Reading the interface between a minibinder and a PAS domain protein

The starting design is a 75-residue helical minibinder that lays its first helix across a helix and several strands of its target, a PAS domain S-box protein from Actinomycetota.

Target sequence: MESEGHDNVDGADMEETVADTAESLLAFENAALPLGVLDPAGRIVLANRALRRLLGYELDELVGKSVQDLVVADGADVDEQWQRRVDSDARATPERRLRLWRKDGSLLRVRASSVSVPDSQGAIRYLVARAVVDL

Starting binder: SSEENEELKKILNAAYKAQFTFIREQRGKNKEIRDLIDEILKKIPDDKLYKVIMRIENADNEEMIKVLKEFLKKL

Backbone model:
Amino acid sequence: MESEGHDNVDGADMEETVADTAESLLAFENAALPLGVLDPAGRIVLANRALRRLLGYELDELVGKSVQDLVVADGADVDEQWQRRVDSDARATPERRLRLWRKDGSLLRVRASSVSVPDSQGAIRYLVARAVVDL
Amino acid sequence: SSEENEELKKILNAAYKAQFTFIREQRGKNKEIRDLIDEILKKIPDDKLYKVIMRIENADNEEMIKVLKEFLKKL
């Protein structure tokens, strides 16, 4: 059969229409980069396995936690810094050095950055954070 | 539930969209990669971005360019 649009669409579209959120979640879970998804209040809504292992938490322990409580406050107002990030029109930030509390109370030094992700109206719906160990 | 699944889908889409932004910044001195990522984000639906990420997350620049072009060619 000869067509410019191709024969490759109908069957693939039906399979992709049924495409599985579980496959997408599994790929996020297994990614090597420690990743967290935050709401604009700074609450963690999802964290992949790499991030959970890094901090020593299970998923149900992290979801709902405020990222501001995980950051070591060392003279700066962490809540104010978070609000400035949310109010910023920058979609992505440069890496910053931060210290985080692990669940066991030990310190973890990371280089961290985030990307804001807007909803359809342009308001920030999520911020996605990456964190890597600072050697 | 259907509403919970939709919210999880949105969260994951946000994560994959952001991963392209992280890669763009990490690799962005390479103009071809920067331009290809911009085209991917424009043309690939958000709920399909994870398939692209799965192919490129460990790729060097040369392999990444090849893979991104493959995805754009299929459109």

Binder Leu8, Leu12, Ala15 and Tyr16 face the target helix, joined by Tyr50 and Met54 from the binder's third helix. Binder Ile11, Ala14, Ala18 and Phe22 cover the strands, while Glu7 forms a salt bridge with target Arg125.

All structures and effects on binding here are computed predictions, not measurements. Every swap is in the binder, and each mutant is built on and compared with the baseline, the best design so far.

1. Problem: Ala15 touches target Phe28, Met54 touches target Ala27, and Lys51 has no lasting contact. How do p.Ala15Ile, p.Lys51Ser and p.Met54Gln fare? Solution: The mutant ranks lower. Ile15 adds target Val37 and Val128, but binder Ile11 and Ala14 lose contacts, so its bulk may disturb the helix's seating.

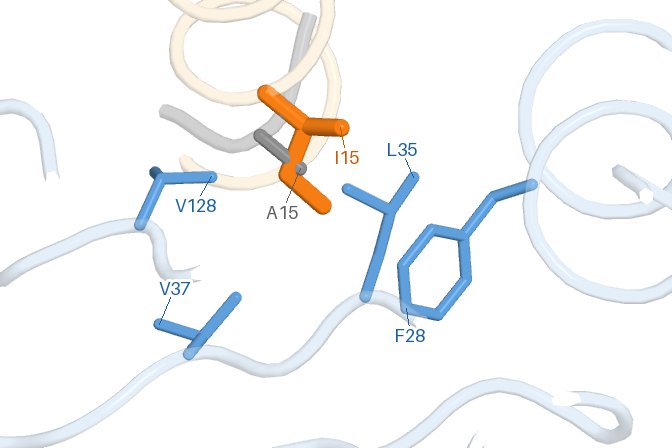
The p.Ala15Ile swap near target Phe28, Val37 and Val128, with the old side chain gray, the new orange and target residues blue. These views use one predicted model apiece and draw its polar contacts as dashes; the discussion ignores those that don't recur across predictions.

2. Problem: Tyr16 hydrogen-bonds to the backbone of target Ser24 and Phe28, while Phe22 meets target Ser114, Val115, Val128 and Arg130. What follows from p.Tyr16His and p.Phe22Tyr? Solution: The pair is predicted to boost binding and is kept. The pose shifts, with His16 bonding to target Ser24's backbone and side chain, and Tyr22 meeting target Leu33, Arg130 and Val132. Either ring could explain the gain.

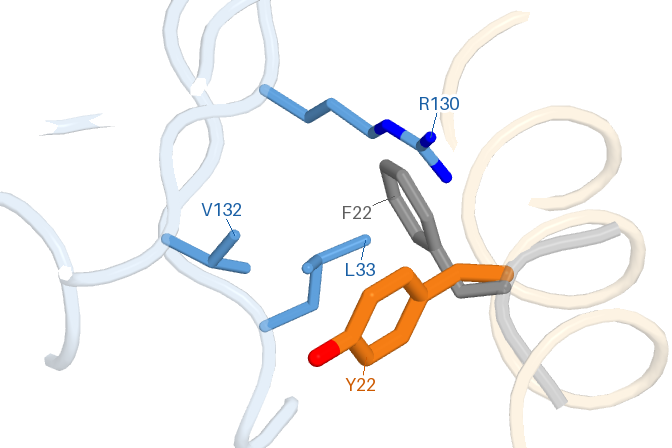
The p.Phe22Tyr swap near target Leu33, Arg130 and Val132, with the old binder laid onto the new pose.

3. Problem: Leu12 nestles among target Ser24, Leu25 and Phe28, Glu57 bonds to target Ala32's backbone, and Lys74 has no stable partner. What about p.Leu12Glu, p.Glu57Met and p.Lys74Thr? Solution: This mutant ranks far lower and cannot be placed reliably. Putting a charge into a greasy patch at position 12 is a plausible cause.

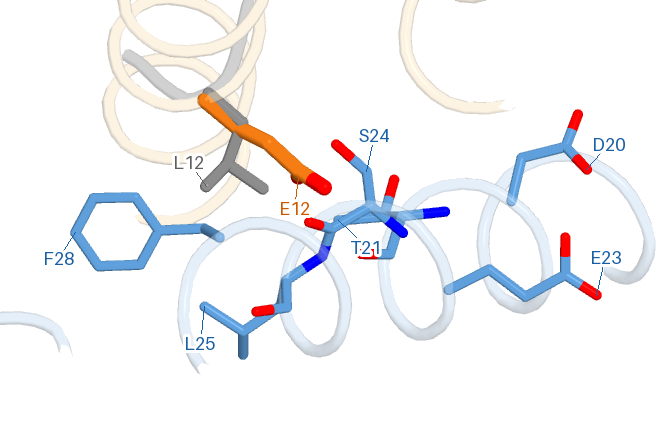
The p.Leu12Glu swap, overlaid on the earlier pose, near target Ser24, Leu25 and Phe28.

4. Problem: Asn5 hydrogen-bonds to target Thr21, Ala14 grazes target Val117 and Val128, and loop residue Asn58 lacks a regular partner. What do p.Asn5Leu, p.Ala14Val and p.Asn58Tyr do? Solution: The mutant ranks higher and becomes the baseline. Leu5 covers target Thr17, Val18 and Thr21, Val14 meets target Val115, Val117 and Val128, and Tyr58 bonds to target Asn30's backbone. Added nonpolar contact may help, though no swap is isolated.

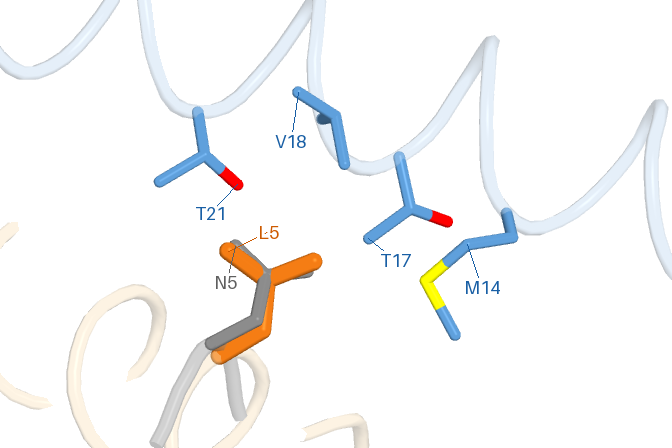
The p.Asn5Leu swap beside target Thr17, Val18 and Thr21.

5. Problem: Glu25 pairs with target Arg130, Tyr50 hydrogen-bonds to target Glu23, and Met54 touches target Ala27. Where do p.Glu25Asp, p.Tyr50Leu and p.Met54Tyr lead? Solution: They are predicted to diminish binding greatly. Asp25 keeps the salt bridge and Tyr54 reaches target Glu23, but Leu50 cannot make the hydrogen bond, a possible cause.

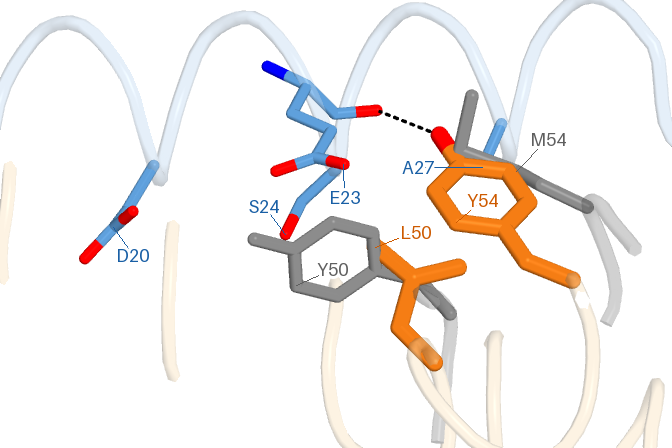
The p.Tyr50Leu and p.Met54Tyr swaps near target Glu23, Ser24 and Ala27.

6. Problem: Lys9 lies against target Thr17 and Thr21, Ala18 skims target Leu33 and Leu35, and Gln19 touches target Ala31. How do p.Lys9Arg, p.Ala18Thr and p.Gln19Asn compare? Solution: The mutant ranks higher, and all three carry forward. Arg9 adds a salt bridge to target Asp20 and a hydrogen bond to target Thr21. Thr18 meets target Arg130, and Asn19 target Leu33. The gain may be shared.

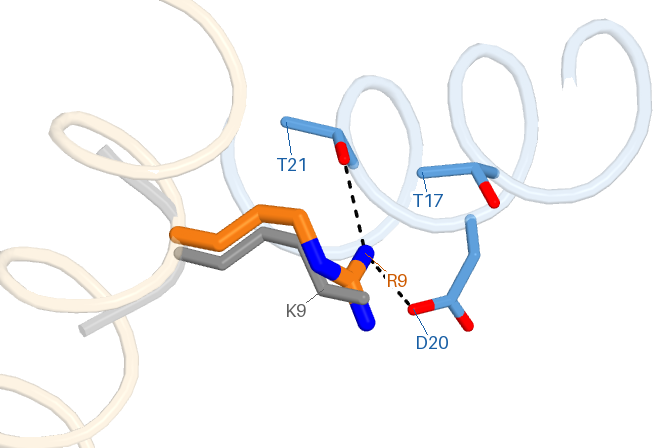
The p.Lys9Arg swap beside target Thr17, Asp20 and Thr21.

7. Problem: Glu7 bonds to target Arg125 and Tyr126, and Glu57 to target Ala32's backbone. What comes of p.Glu7Asn and p.Glu57Phe? Solution: Predicted binding diminishes. Asn7 only brushes the target, and Phe57 rests on target Ala31 and Ala32 without bonding. Losing the salt bridge and hydrogen bonds probably matters.

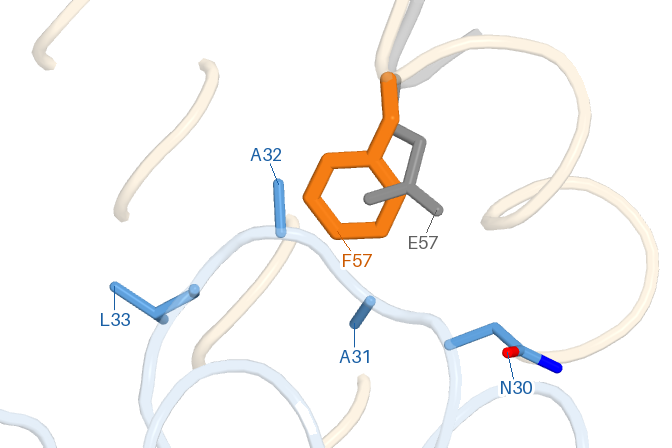
The p.Glu57Phe swap beside target Ala31 and Ala32.

8. Problem: Arg9 bonds to target Asp20 and Thr21, Leu12 sits against the target helix, and Asn19 touches target Leu33. What about p.Arg9Leu, p.Leu12Pro and p.Asn19Gln? Solution: The result ranks far lower. Gln19 adds target Ala31 and Leu35, but Leu9 loses the polar bonds and Pro12 retains only target Leu25. Proline probably also distorts the binder's helix.

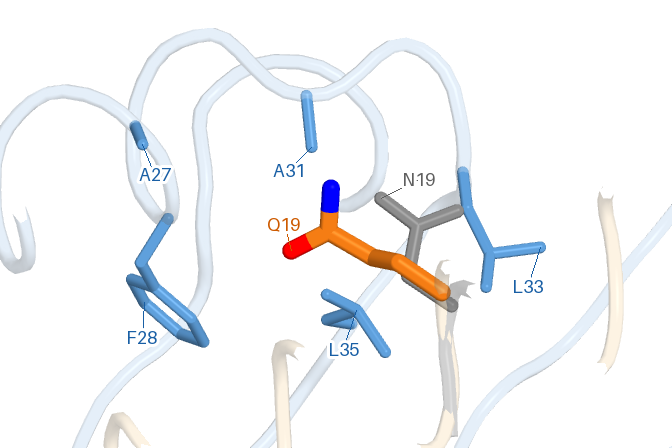
The p.Asn19Gln swap near target Ala31, Leu33 and Leu35.

9. Problem: Leu5 and Leu12 line the target helix, while Tyr22 touches target Leu33, Arg130 and Val132. How do p.Leu5Phe, p.Leu12Ala and p.Tyr22Asn fare? Solution: They are predicted to diminish binding. Phe5 adds target Val18, but Ala12 scarcely reaches the target and Asn22 keeps only target Leu33. The smaller side chains likely leave gaps.

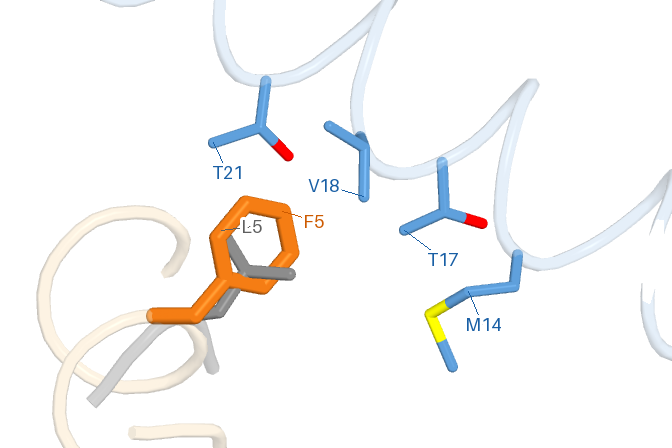
The p.Leu5Phe swap near target Thr17, Val18 and Thr21.

10. Problem: Leu5 and Leu8 both touch target Thr21, and Glu57 bonds to target Ala32. What follows from p.Leu5Lys, p.Leu8Phe and p.Glu57Tyr? Solution: The mutant ranks far lower. Phe8 adds target Leu25 and Leu46, and Tyr57 keeps the backbone bond. However, Lys5 disengages and binder Glu7 loses its bond to target Tyr126, losses that may outweigh the extra packing.

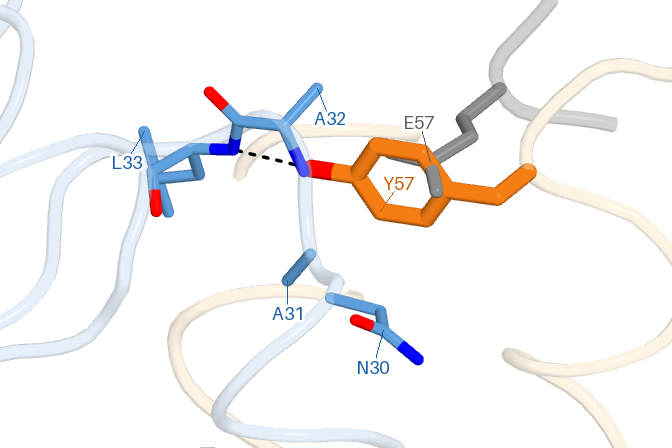
The p.Glu57Tyr swap beside target Ala31 and Ala32.

11. Problem: Leu5 touches target Thr17 and Thr21, Thr18 touches target Arg130, and Asp46 has no lasting contact. What do p.Leu5Ile, p.Thr18Ile and p.Asp46Glu do? Solution: The ranking is about level, so the baseline stays. Ile18 gains target Val115 and Val128 while Ile5 loses target Thr17, perhaps an even trade.

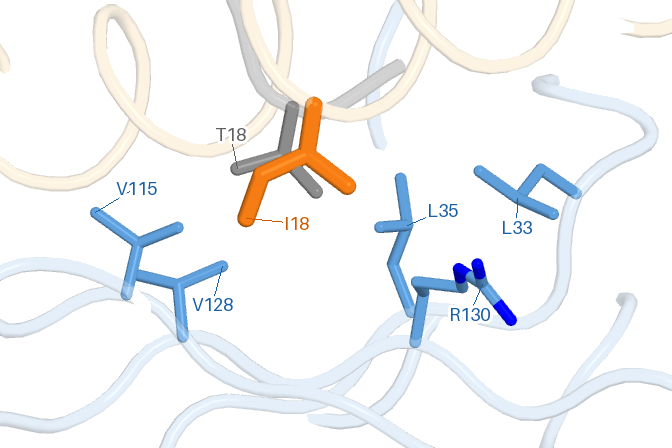
The p.Thr18Ile swap near target Val115, Val128 and Arg130.

12. Problem: Arg9 pairs with target Asp20, Val14 covers the target's strand valines, and Met54 touches target Ala27. Where do p.Arg9Gln, p.Val14Thr and p.Met54Lys lead? Solution: Predicted binding is essentially unchanged, and none is kept. Thr14 and Lys54 preserve the packing, and Gln9 still bonds to target Thr21, suggesting that Arg9's salt bridge is dispensable.

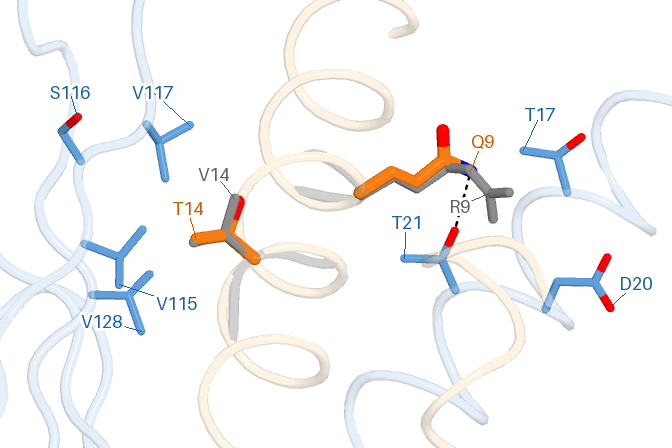
The p.Val14Thr and p.Arg9Gln swaps with target Asp20, Thr21, Val115, Val117 and Val128.

13. Problem: Val14 touches target Val115, Val117 and Val128, and Tyr58 now rests on target Ala32. What about p.Val14Ser and p.Tyr58Asn? Solution: The mutant roughly ties, leaving the baseline in place. Ser14 only skims the valines and Asn58 disengages, so neither original contact appears essential.

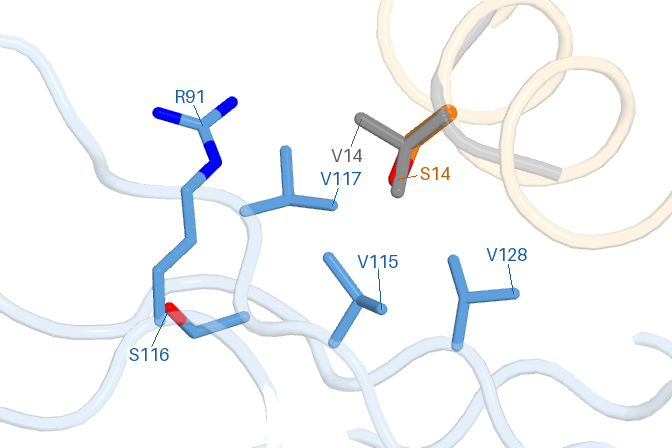
The p.Val14Ser swap facing target Val115, Val117 and Val128.

14. Problem: Leu12 touches target Ser24, Leu25 and Phe28, Asp47 grazes target Asp20, and Tyr50 hydrogen-bonds to target Asp20 and Glu23. How do p.Leu12Gln, p.Asp47Glu and p.Tyr50Phe compare? Solution: The mutant ranks lower. Gln12 keeps only target Leu25, and Phe50 stays in contact but lacks the bonding hydroxyl. Either loss could be responsible.

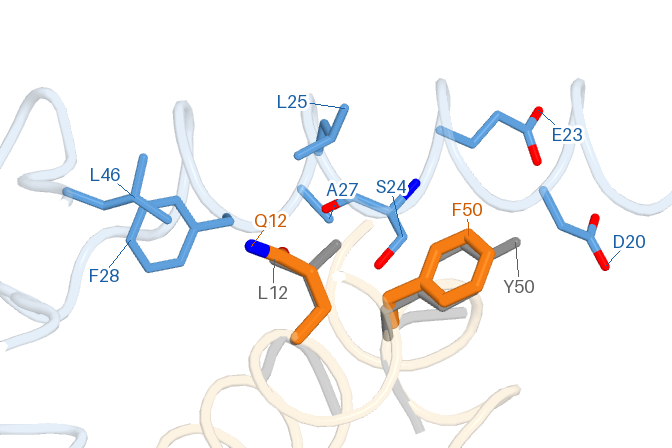
The p.Tyr50Phe and p.Leu12Gln swaps with target Asp20, Glu23, Leu25 and Phe28.

15. Problem: Leu12 and Ala15 share target Phe28, while Tyr50 bonds to target Asp20 and Glu23. What comes of p.Leu12Phe, p.Ala15Glu and p.Tyr50Glu? Solution: Predicted binding diminishes sharply. No trustworthy arrangement emerges, so contacts cannot explain it. Glu15 might bury a charge, and Glu50 might repel the target's acids.

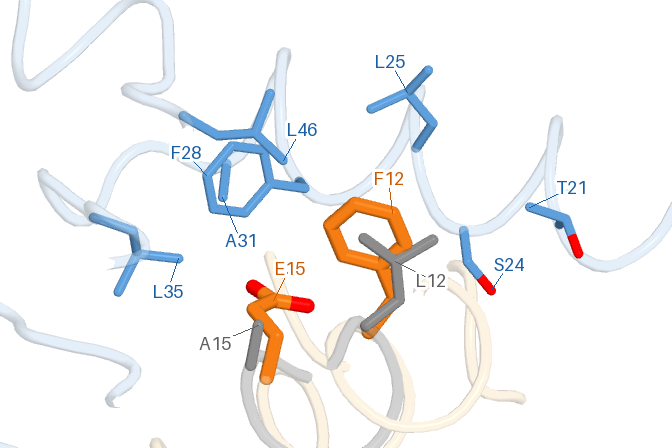
The p.Leu12Phe and p.Ala15Glu swaps near target Leu25, Phe28 and Leu35.

16. Problem: Val14 covers the target's valines, Tyr22 touches target Leu33, Arg130 and Val132, and Tyr50 bonds to the target's acids. What do p.Val14Asp, p.Tyr22Trp and p.Tyr50Thr do? Solution: This mutant ranks far lower. Asp14 keeps only target Val117, Trp22 loses target Val132, and Thr50 misses the acids. Those lost bonds and a charge beside valines probably both cost.

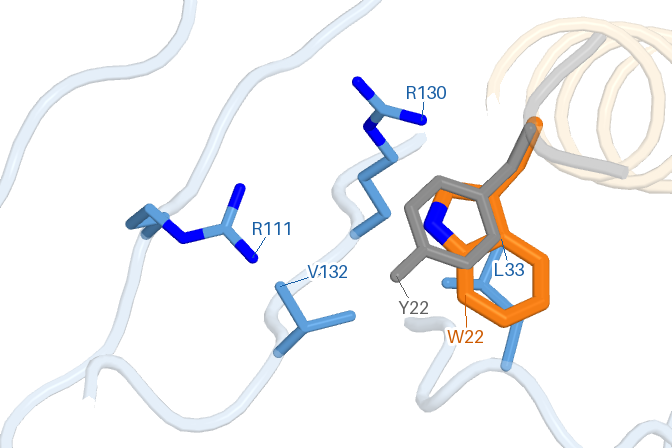
The p.Tyr22Trp swap near target Leu33, Arg130 and Val132.

17. Problem: Ile11 touches target Val37 and Tyr126, Ala15 target Phe28, and Tyr50 target Asp20 and Glu23. How do p.Ile11Phe, p.Ala15Met and p.Tyr50His fare? Solution: They are predicted to diminish binding. Phe11 trades target Val37 for Val117, Met15 adds target Val37 and Val128, and His50 bonds only to target Glu23. Binder Glu7 loses its bonds, perhaps because added bulk displaces the helix.

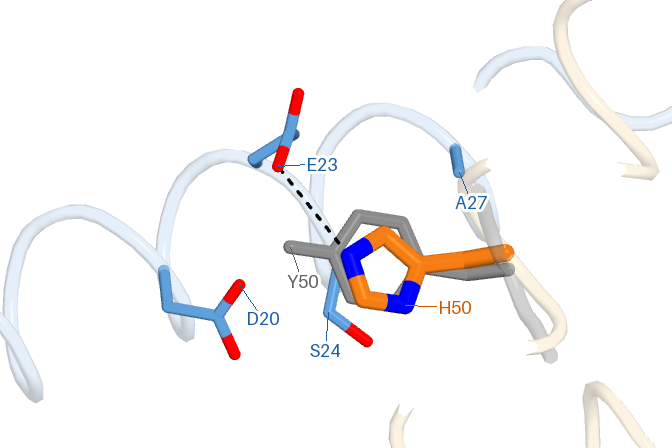
The p.Tyr50His swap beside target Asp20, Glu23 and Ser24.

18. Problem: Asn19 touches target Leu33, and Tyr50 spans target Asp20, Glu23, Ser24 and Ala27. What follows from p.Asn19Asp and p.Tyr50Ala? Solution: The pair ranks lower. Asp19 keeps its contact, while Ala50 merely brushes target Ser24 and Ala27. Losing the ring and hydroxyl is a likely cause, though the new charge may contribute.

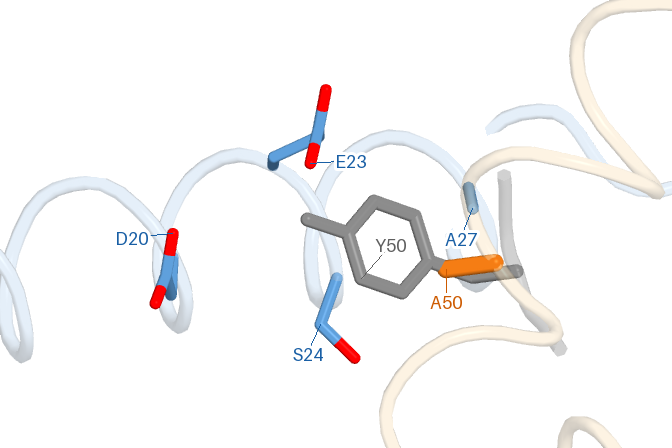
The p.Tyr50Ala swap near target Asp20, Glu23, Ser24 and Ala27.

The best design is mutant 6, which ranks far higher than the start and has a confidently predicted interface. It carries p.Asn5Leu, p.Lys9Arg, p.Ala14Val, p.Tyr16His, p.Ala18Thr, p.Gln19Asn, p.Phe22Tyr and p.Asn58Tyr.

Final binder: SSEELEELRKILNVAHKTNFTYIREQRGKNKEIRDLIDEILKKIPDDKLYKVIMRIEYADNEEMIKVLKEFLKKL

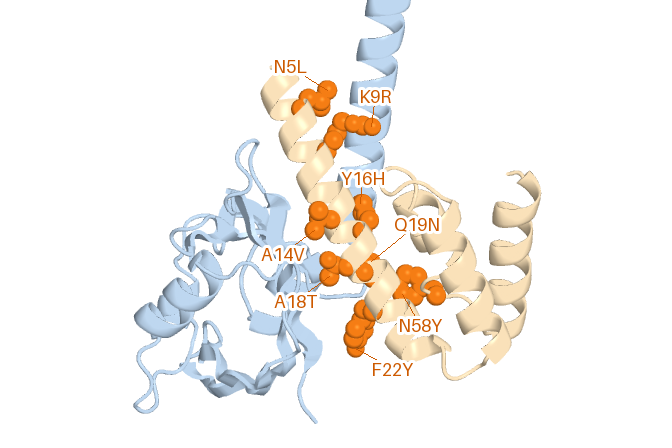
The final complex, with the target pale blue, the binder pale orange and side chains that differ from the start as orange spheres.

Because swaps always come in groups, single-position preferences are inferences. The predictions favor a nonpolar face on the binder's first helix, with Leu5, Leu8 and Leu12 along the target helix, Ile11 on the strands and a small Ala15 against target Phe28. Further along, they favor His16 and Tyr22 together. Around this core they favor polar anchors: Glu7 for target Arg125 and Tyr126, Tyr50 for target Asp20 and Glu23, and Glu57 for target Ala32's backbone.

Binder positions 9, 14, 18, 54 and 58 appear more tolerant. The predictions disfavor mutants that replace Leu12 or Tyr50, enlarge Ala15, or put acids or proline on the nonpolar face. Extra contacts from larger side chains do not by themselves make a design rank higher.